The target is a bacterial ATP-cone domain-containing protein.

Target sequence: MRKMEKKMVVKRDGTNEEFDRNKVFNSIVGATGTPEEAEKITSGIESWVNNSMEPIKTLDIRSRVAAALKGTNPTAAQLYETYEKPA

Starting nanobody sequence: EVQLVESGGGLVQAGDSLRLSCTASGRSLIGADVAWFRQAPGKEREFVSVIDVFGGTTDYADSVRGRFSISADSAKNTVYLQMNSLKPEDTAVYYCAVDEGFTTSPSRNPAAYDHWGQGTQVTVSS

In silico complex, binder last:
Amino acid sequence: MRKMEKKMVVKRDGTNEEFDRNKVFNSIVGATGTPEEAEKITSGIESWVNNSMEPIKTLDIRSRVAAALKGTNPTAAQLYETYEKPA
Amino acid sequence: EVQLVESGGGLVQAGDSLRLSCTASGRSLIGADVAWFRQAPGKEREFVSVIDVFGGTTDYADSVRGRFSISADSAKNTVYLQMNSLKPEDTAVYYCAVDEGFTTSPSRNPAAYDHWGQGTQVTVSS
């Protein structure tokens, strides 16, 4: 069984805290309702955070999730960025 | 842009209970940490409680542990603070705040929070 060390992310106040992929996953599920889409995007974010030479800012994670959703599911991207139900 | 609106504050006597509400618009609270802070006149803002809305993990300042309870109703996009056994020392403006930090530990540091409500006054007389 292989275990990767969790990476740190930089919060708005400049402090480092441990990245939690499940919060990324859950925020996408809340916006889209499909676990498959959430897992695909979350895995991409996790790879980016793990492979970065410097800790990733939490605000940049949110932006990248929104961009990923816009490319494949604009309705979910709108809900992710705002709390408005799609038409 | 997320907007937070607190309600439920008021004037009560020591030993009474109050329930504060924090309702969000412009963003789902799922996946976010929502915290209550309070500020008495002439003092710095003080952490009260925080909840990871989807995960359910909670934390409390020692001064309120056992008396206050934080909860969430994600269907209503609302976080509650149940305040029991109120003391005059609990008198303050109570603020809710949201952090979308993607971290395993909810933060007690007010600087970590991006969006704040306008506050609701709680006054506890002896």

All structures here are predicted, and every outcome is computed from the modelled interface rather than measured.

## Round 1: S28A, A112F and Y113R

The starting nanobody, the first reference, has no reliable pose from which to read contacts. It receives S28A in CDR1 with A112F and Y113R in CDR3. The variant ranks worse. Its placement is also uncertain, leaving the decline unexplained.

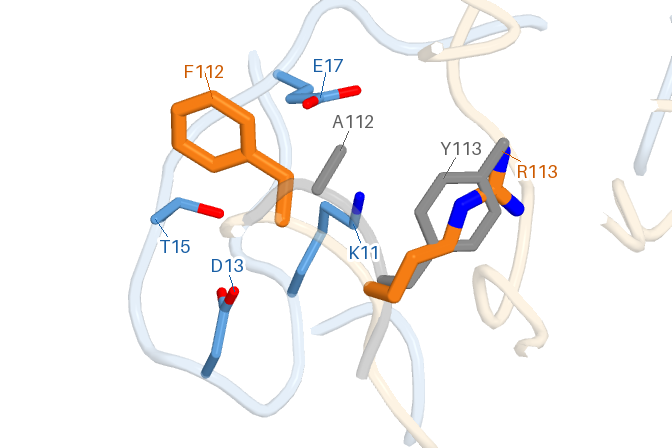
A112F and Y113R near target K11, D13 and E17, with the old binder overlaid on the new pose (old side chains gray, new orange, target blue). Dashes in these pictures mark polar contacts in a single prediction; the description keeps to bonds found in a majority of the models.

## Round 2: D99E

D99E lengthens an acidic CDR3 side chain with no assignable partner. Predicted affinity decreases. The model still settles on no pose, so no structural reason can be given.

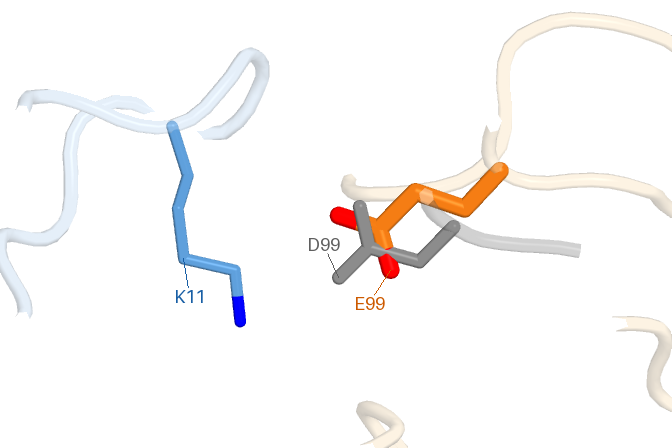
D99E beside target K11.

## Round 3: D114W

D114W exchanges another CDR3 aspartate of unknown contacts for a large aromatic residue. The mutation is predicted to be beneficial, and the variant becomes the reference. A credible pose emerges, with W114 against target R12 and L59. The indole probably suits the leucine and the arginine's flat guanidinium group.

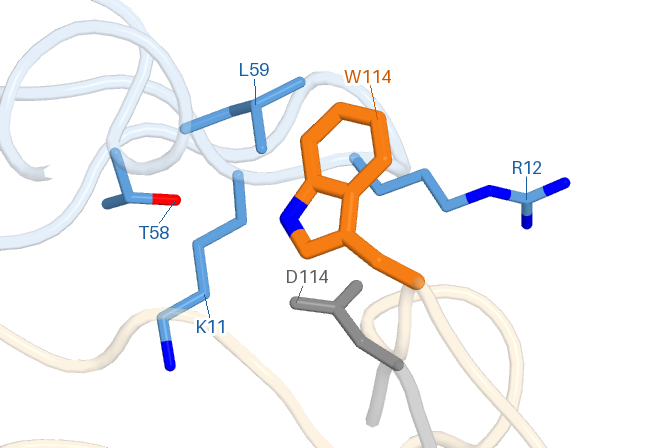
D114W with target K11, R12, T58 and L59.

## Round 4: G26N

G26N adds an amide to a CDR1 glycine that grazes target E81, T82 and Y83. The predicted effect is neutral, and G26 stays. N26 forms a backbone-to-backbone hydrogen bond with target T82, but its side chain appears to add little.

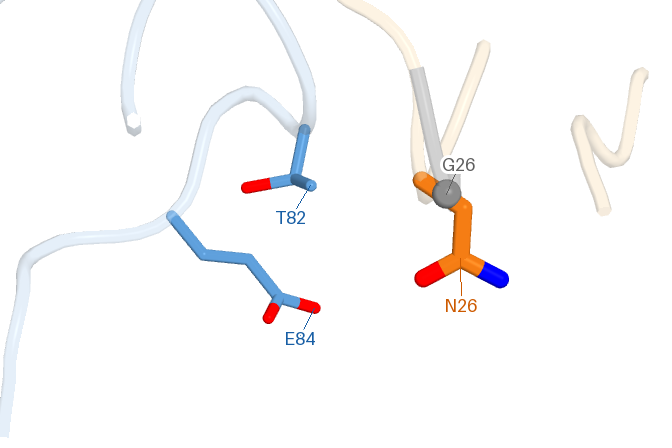
G26N with target T82 and E84.

## Round 5: I30E

In CDR1, I30 rests on target S27, A31 and L79, and I30E makes it acidic. The variant ranks worse. Its pose becomes uncertain, plausibly because this largely nonpolar patch cannot compensate for burying a charge.

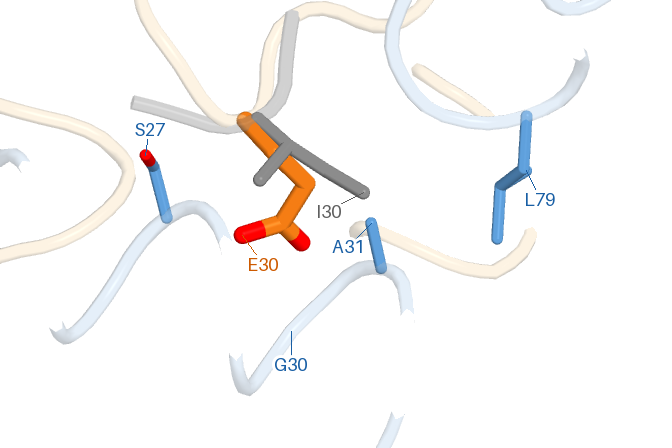
I30E overlaid on the earlier pose, with target S27, A31 and L79.

## Round 6: S28I, D33G and D52N

S28I, D33G and D52N alter CDR1 and CDR2. Binder S28 hydrogen-bonds with target R62 and L79 and lies against Y80, while binder D33 and D52 form salt bridges with target K11 and K23, respectively. Predicted affinity decreases sharply. No dependable pose remains; the loss of two acids facing lysines may contribute, but the mutations cannot be separated.

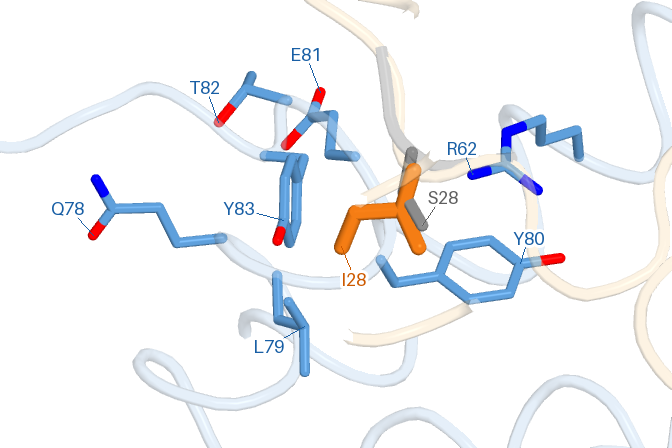
S28I overlaid on the earlier pose, with target R62, L79 and Y80.

## Round 7: E100R, T104I and W114E

E100R, T104I and W114E all fall in CDR3. Binder E100 touches target T58 and L59 and forms a salt bridge with R62. Binder T104 pairs its backbone with target E18 and touches D20, and binder W114 covers target R12 and L59. The combination ranks far worse and cannot be placed reliably. Repulsion from target R62 and loss of the indole are both possible causes.

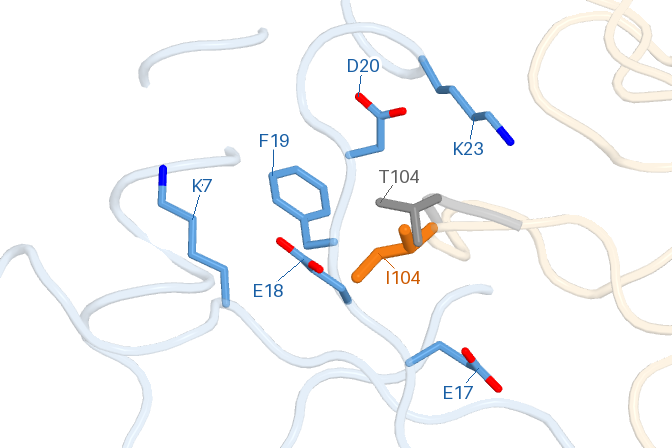
T104I overlaid on the earlier pose, with target E18, F19 and D20.

## Round 8: S28D

S28D alone replaces the serine that hydrogen-bonds to the backbone of target L79 and also contacts R62 and Y80. It is predicted to be strongly deleterious, and the pose is no longer defined. Despite the nearby arginine, aspartate may fit poorly because it cannot donate a hydrogen bond as the hydroxyl does.

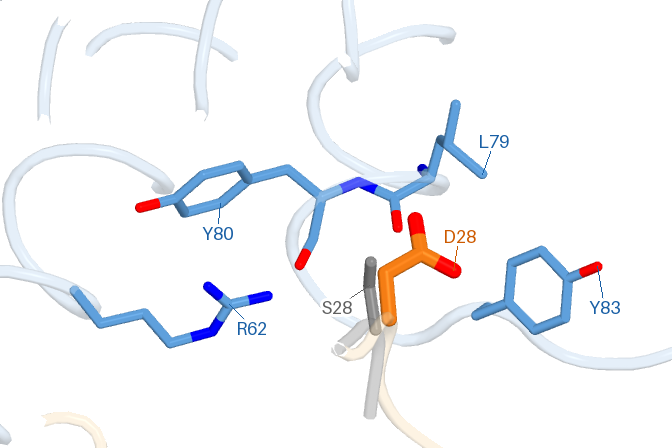
S28D overlaid on the earlier pose, with target R62, L79 and Y80.

## Round 9: E100P

E100P puts proline in place of the glutamate lying along target T58, L59 and R62. Predicted affinity decreases. The binder's position becomes doubtful, perhaps because proline removes the salt bridge to target R62 and constrains the loop.

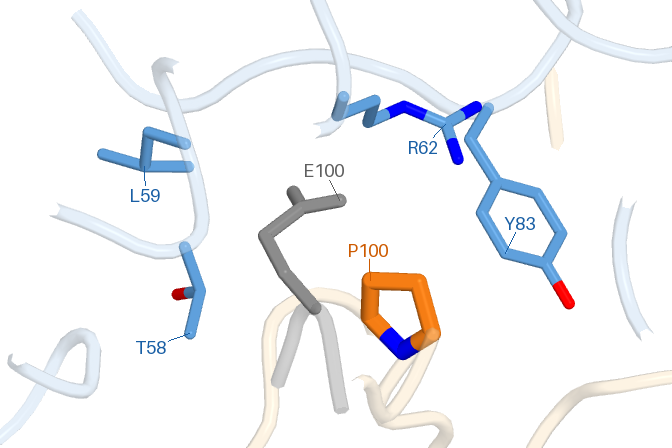
E100P with target T58, L59 and R62.

## Round 10: F54G, F102V and T104L

This round combines F54G, F102V and T104L. In CDR2, F54 contacts target N26 and G30. In CDR3, F102 sits among target F19, K23, V24, I61 and R62, and T104 adjoins target E18 and D20. The variant ranks far worse. It has no convincing pose, which may reflect the removal of two aromatic rings, although individual effects are unresolved.

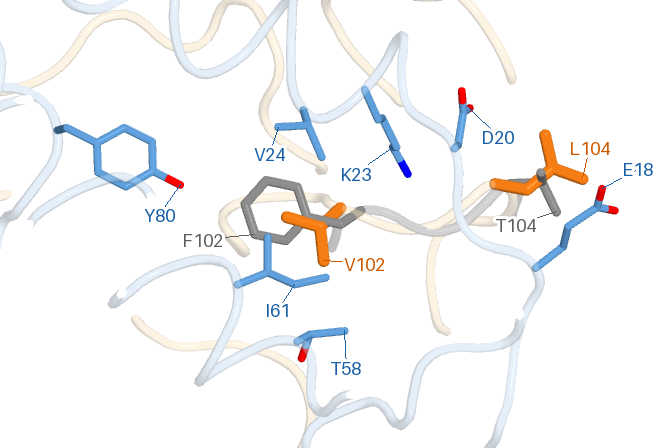
F102V and T104L with target E18, D20, K23, V24 and I61.

## Round 11: N109F

N109F replaces a CDR3 asparagine that hydrogen-bonds to target D13. Predicted affinity is essentially unchanged, and the reference stands. F109 only brushes that aspartate, suggesting that the hydrogen bond is dispensable.

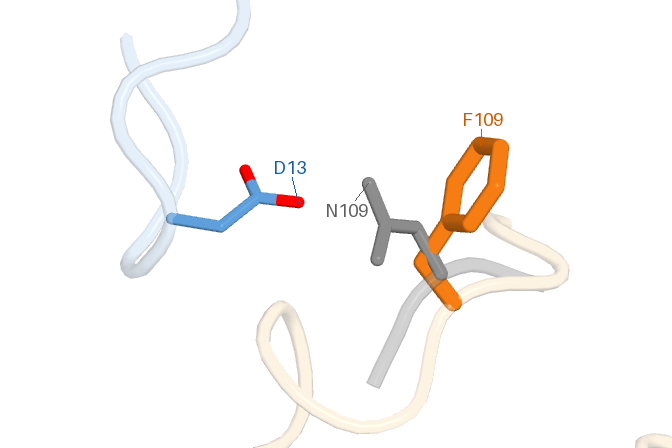
N109F beside target D13.

## Round 12: G26Y

G26Y places a ring on the glycine that skims target E81, T82 and Y83. The variant ranks about level with the reference and is not retained. Y26 lightly touches target L79. Binder S28 and W114 gain packing while R27, I30 and F54 lose some, shifts that may offset one another.

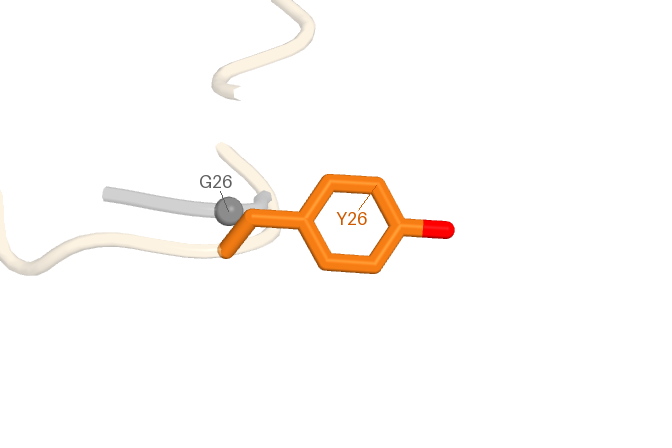
G26Y with the old binder overlaid on the new pose and no target residue close enough to draw.

## Round 13: I30F, D33Q and T104N

I30F enlarges the residue on target S27, A31 and L79, D33Q neutralizes the partner of target K11, and T104N alters the residue beside target E18 and D20. Together they are predicted to be strongly deleterious. The complex is poorly defined; crowding and a lost salt bridge are candidate reasons, neither tested alone.

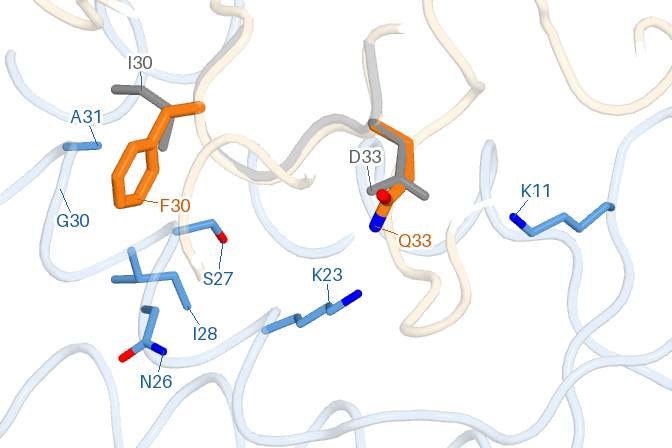
I30F and D33Q overlaid on the earlier pose, with target K11, S27 and A31.

## Round 14: F102V

F102V now comes alone, shrinking the residue that contacts target F19, K23, V24, I61 and R62 and pairs its backbone with target D20. Predicted affinity falls steeply, and confidence in the pose is lost. Valine is hydrophobic but probably too short to fill this pocket. This mutation could by itself account for round 10.

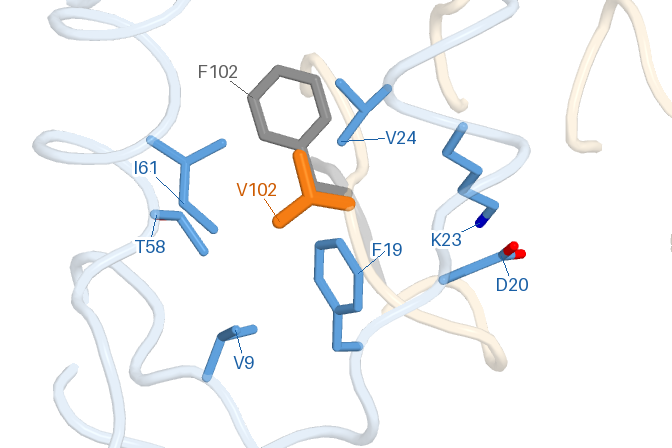
F102V with target F19, D20, K23, V24 and I61.

## Round 15: R27W, I30L and S105N

R27W replaces a CDR1 arginine pressed against the like charge of target R62. It comes with I30L, at the target patch of S27, A31 and L79, and S105N, at a CDR3 serine that grazes target K11, E17 and K23. Predicted affinity increases, and all three mutations enter the reference.

W27 now lies on target L79, L30 meets target N26, and N105 makes only faint contact. Binder E100 gains a hydrogen bond to target S27 but leaves T58, while binder T103 and W114 gain packing on target E18 and R62, respectively. Relief of charge repulsion is a plausible explanation, though no mutation can be credited individually.

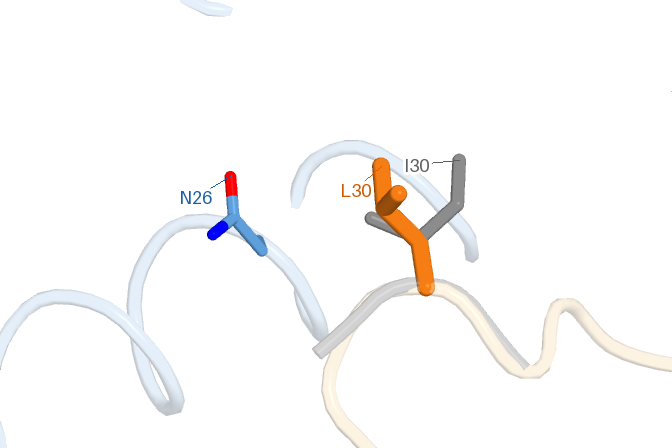
I30L beside target N26, with the old binder overlaid on the new pose.

## Round 16: T103Y, T104Y and W114D

T103Y, T104Y and W114D are applied to the new reference. Binder T103 hydrogen-bonds with target K11 and K23 and lies against E17 and E18. Binder T104 pairs with the backbone of target E18, and binder W114 contacts target R12 and R62. The variant ranks far worse, with no trustworthy pose. Reversing round 3 probably contributes, and the tyrosines may crowd the target strand.

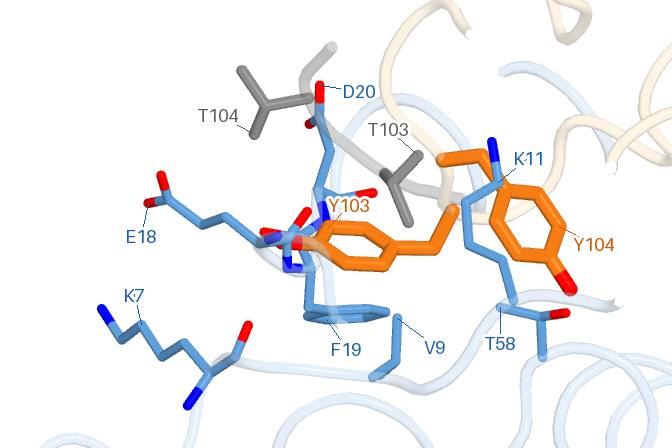
T103Y and T104Y overlaid on the earlier pose, with target K11, E18 and D20.

## Round 17: T103I

T103I keeps the branching of the threonine but removes the hydroxyl that bonds to target K11. The decrease in predicted affinity is large. The model no longer places the binder securely, suggesting that this charged neighbourhood favors a small hydrogen-bonding side chain.

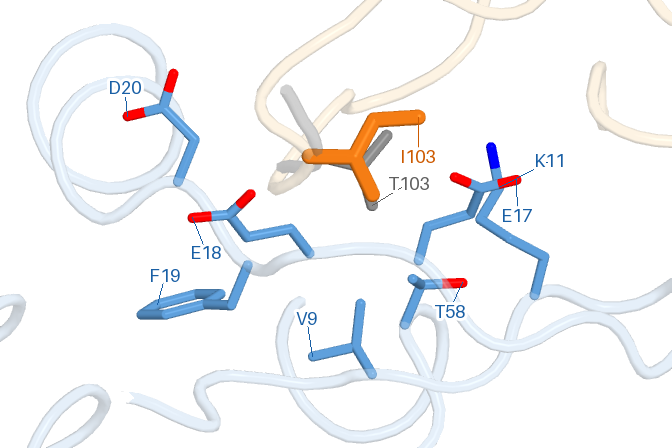
T103I with target K11, E17 and E18.

## Round 18: P106L

P106L replaces a CDR3 proline that has no consistent target contact. The variant ranks better and becomes the reference. L106 only grazes target K23, but contacts shift elsewhere. Binder W27 gains a backbone hydrogen bond with target T82, and binder S28 engages target R62 and Y80. Meanwhile, binder D52 loses its salt bridge to target K23, and binder E100 loses its polar bonds to target S27 and R62. Removing proline may let the loop resettle, but the contacts do not clearly explain the gain.

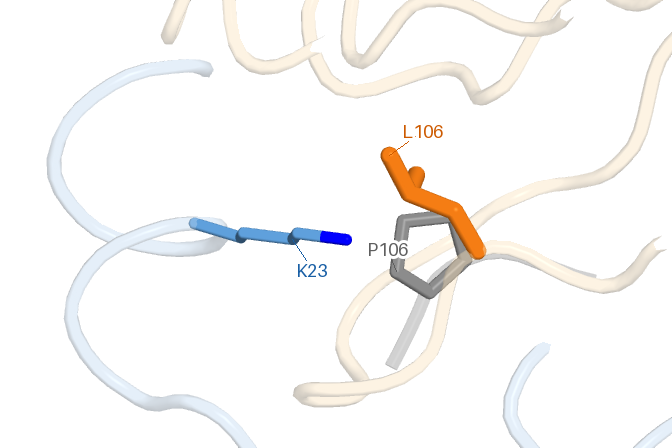
P106L beside target K23.

## The resulting design

The best design carries R27W, I30L, S105N, P106L and D114W. It ranks far better than the start, with moderate confidence in its predicted interface.

Final nanobody sequence: EVQLVESGGGLVQAGDSLRLSCTASGWSLLGADVAWFRQAPGKEREFVSVIDVFGGTTDYADSVRGRFSISADSAKNTVYLQMNSLKPEDTAVYYCAVDEGFTTNLSRNPAAYWHWGQGTQVTVSS

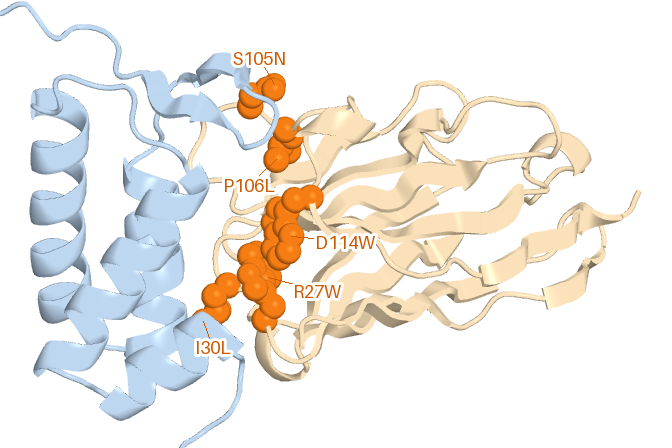
The final complex, with the target pale blue, the binder pale orange and side chains that differ from the start as orange spheres.

The predictions favor an interface centred on CDR3. Binder position 102 calls for a large hydrophobic ring against target K23, V24, T58, I61 and R62, and position 103 for a small polar residue such as threonine. The backbones of binder F102 and T104 pair with target D20 and E18. Tryptophan is favored at binder 114, against target R12. Binder D33, D99 and E100 complement the basic surface, forming salt bridges in the final model with target K23, K11 and R12, respectively.

In CDR1, the models favor serine at 28 and an aliphatic residue at 30, facing target S27, G30 and A31. Tryptophan at binder 27 and asparagine at 105 are supported only as part of a combination, whereas leucine outranks proline at 106 on its own. Binder positions 26 and 109 tolerate the replacements tried, without gain. The predictions argue against acids at binder 28 or 30, a longer acid at 99, proline at 100, valine at 102, isoleucine at 103 and a return to aspartate at 114.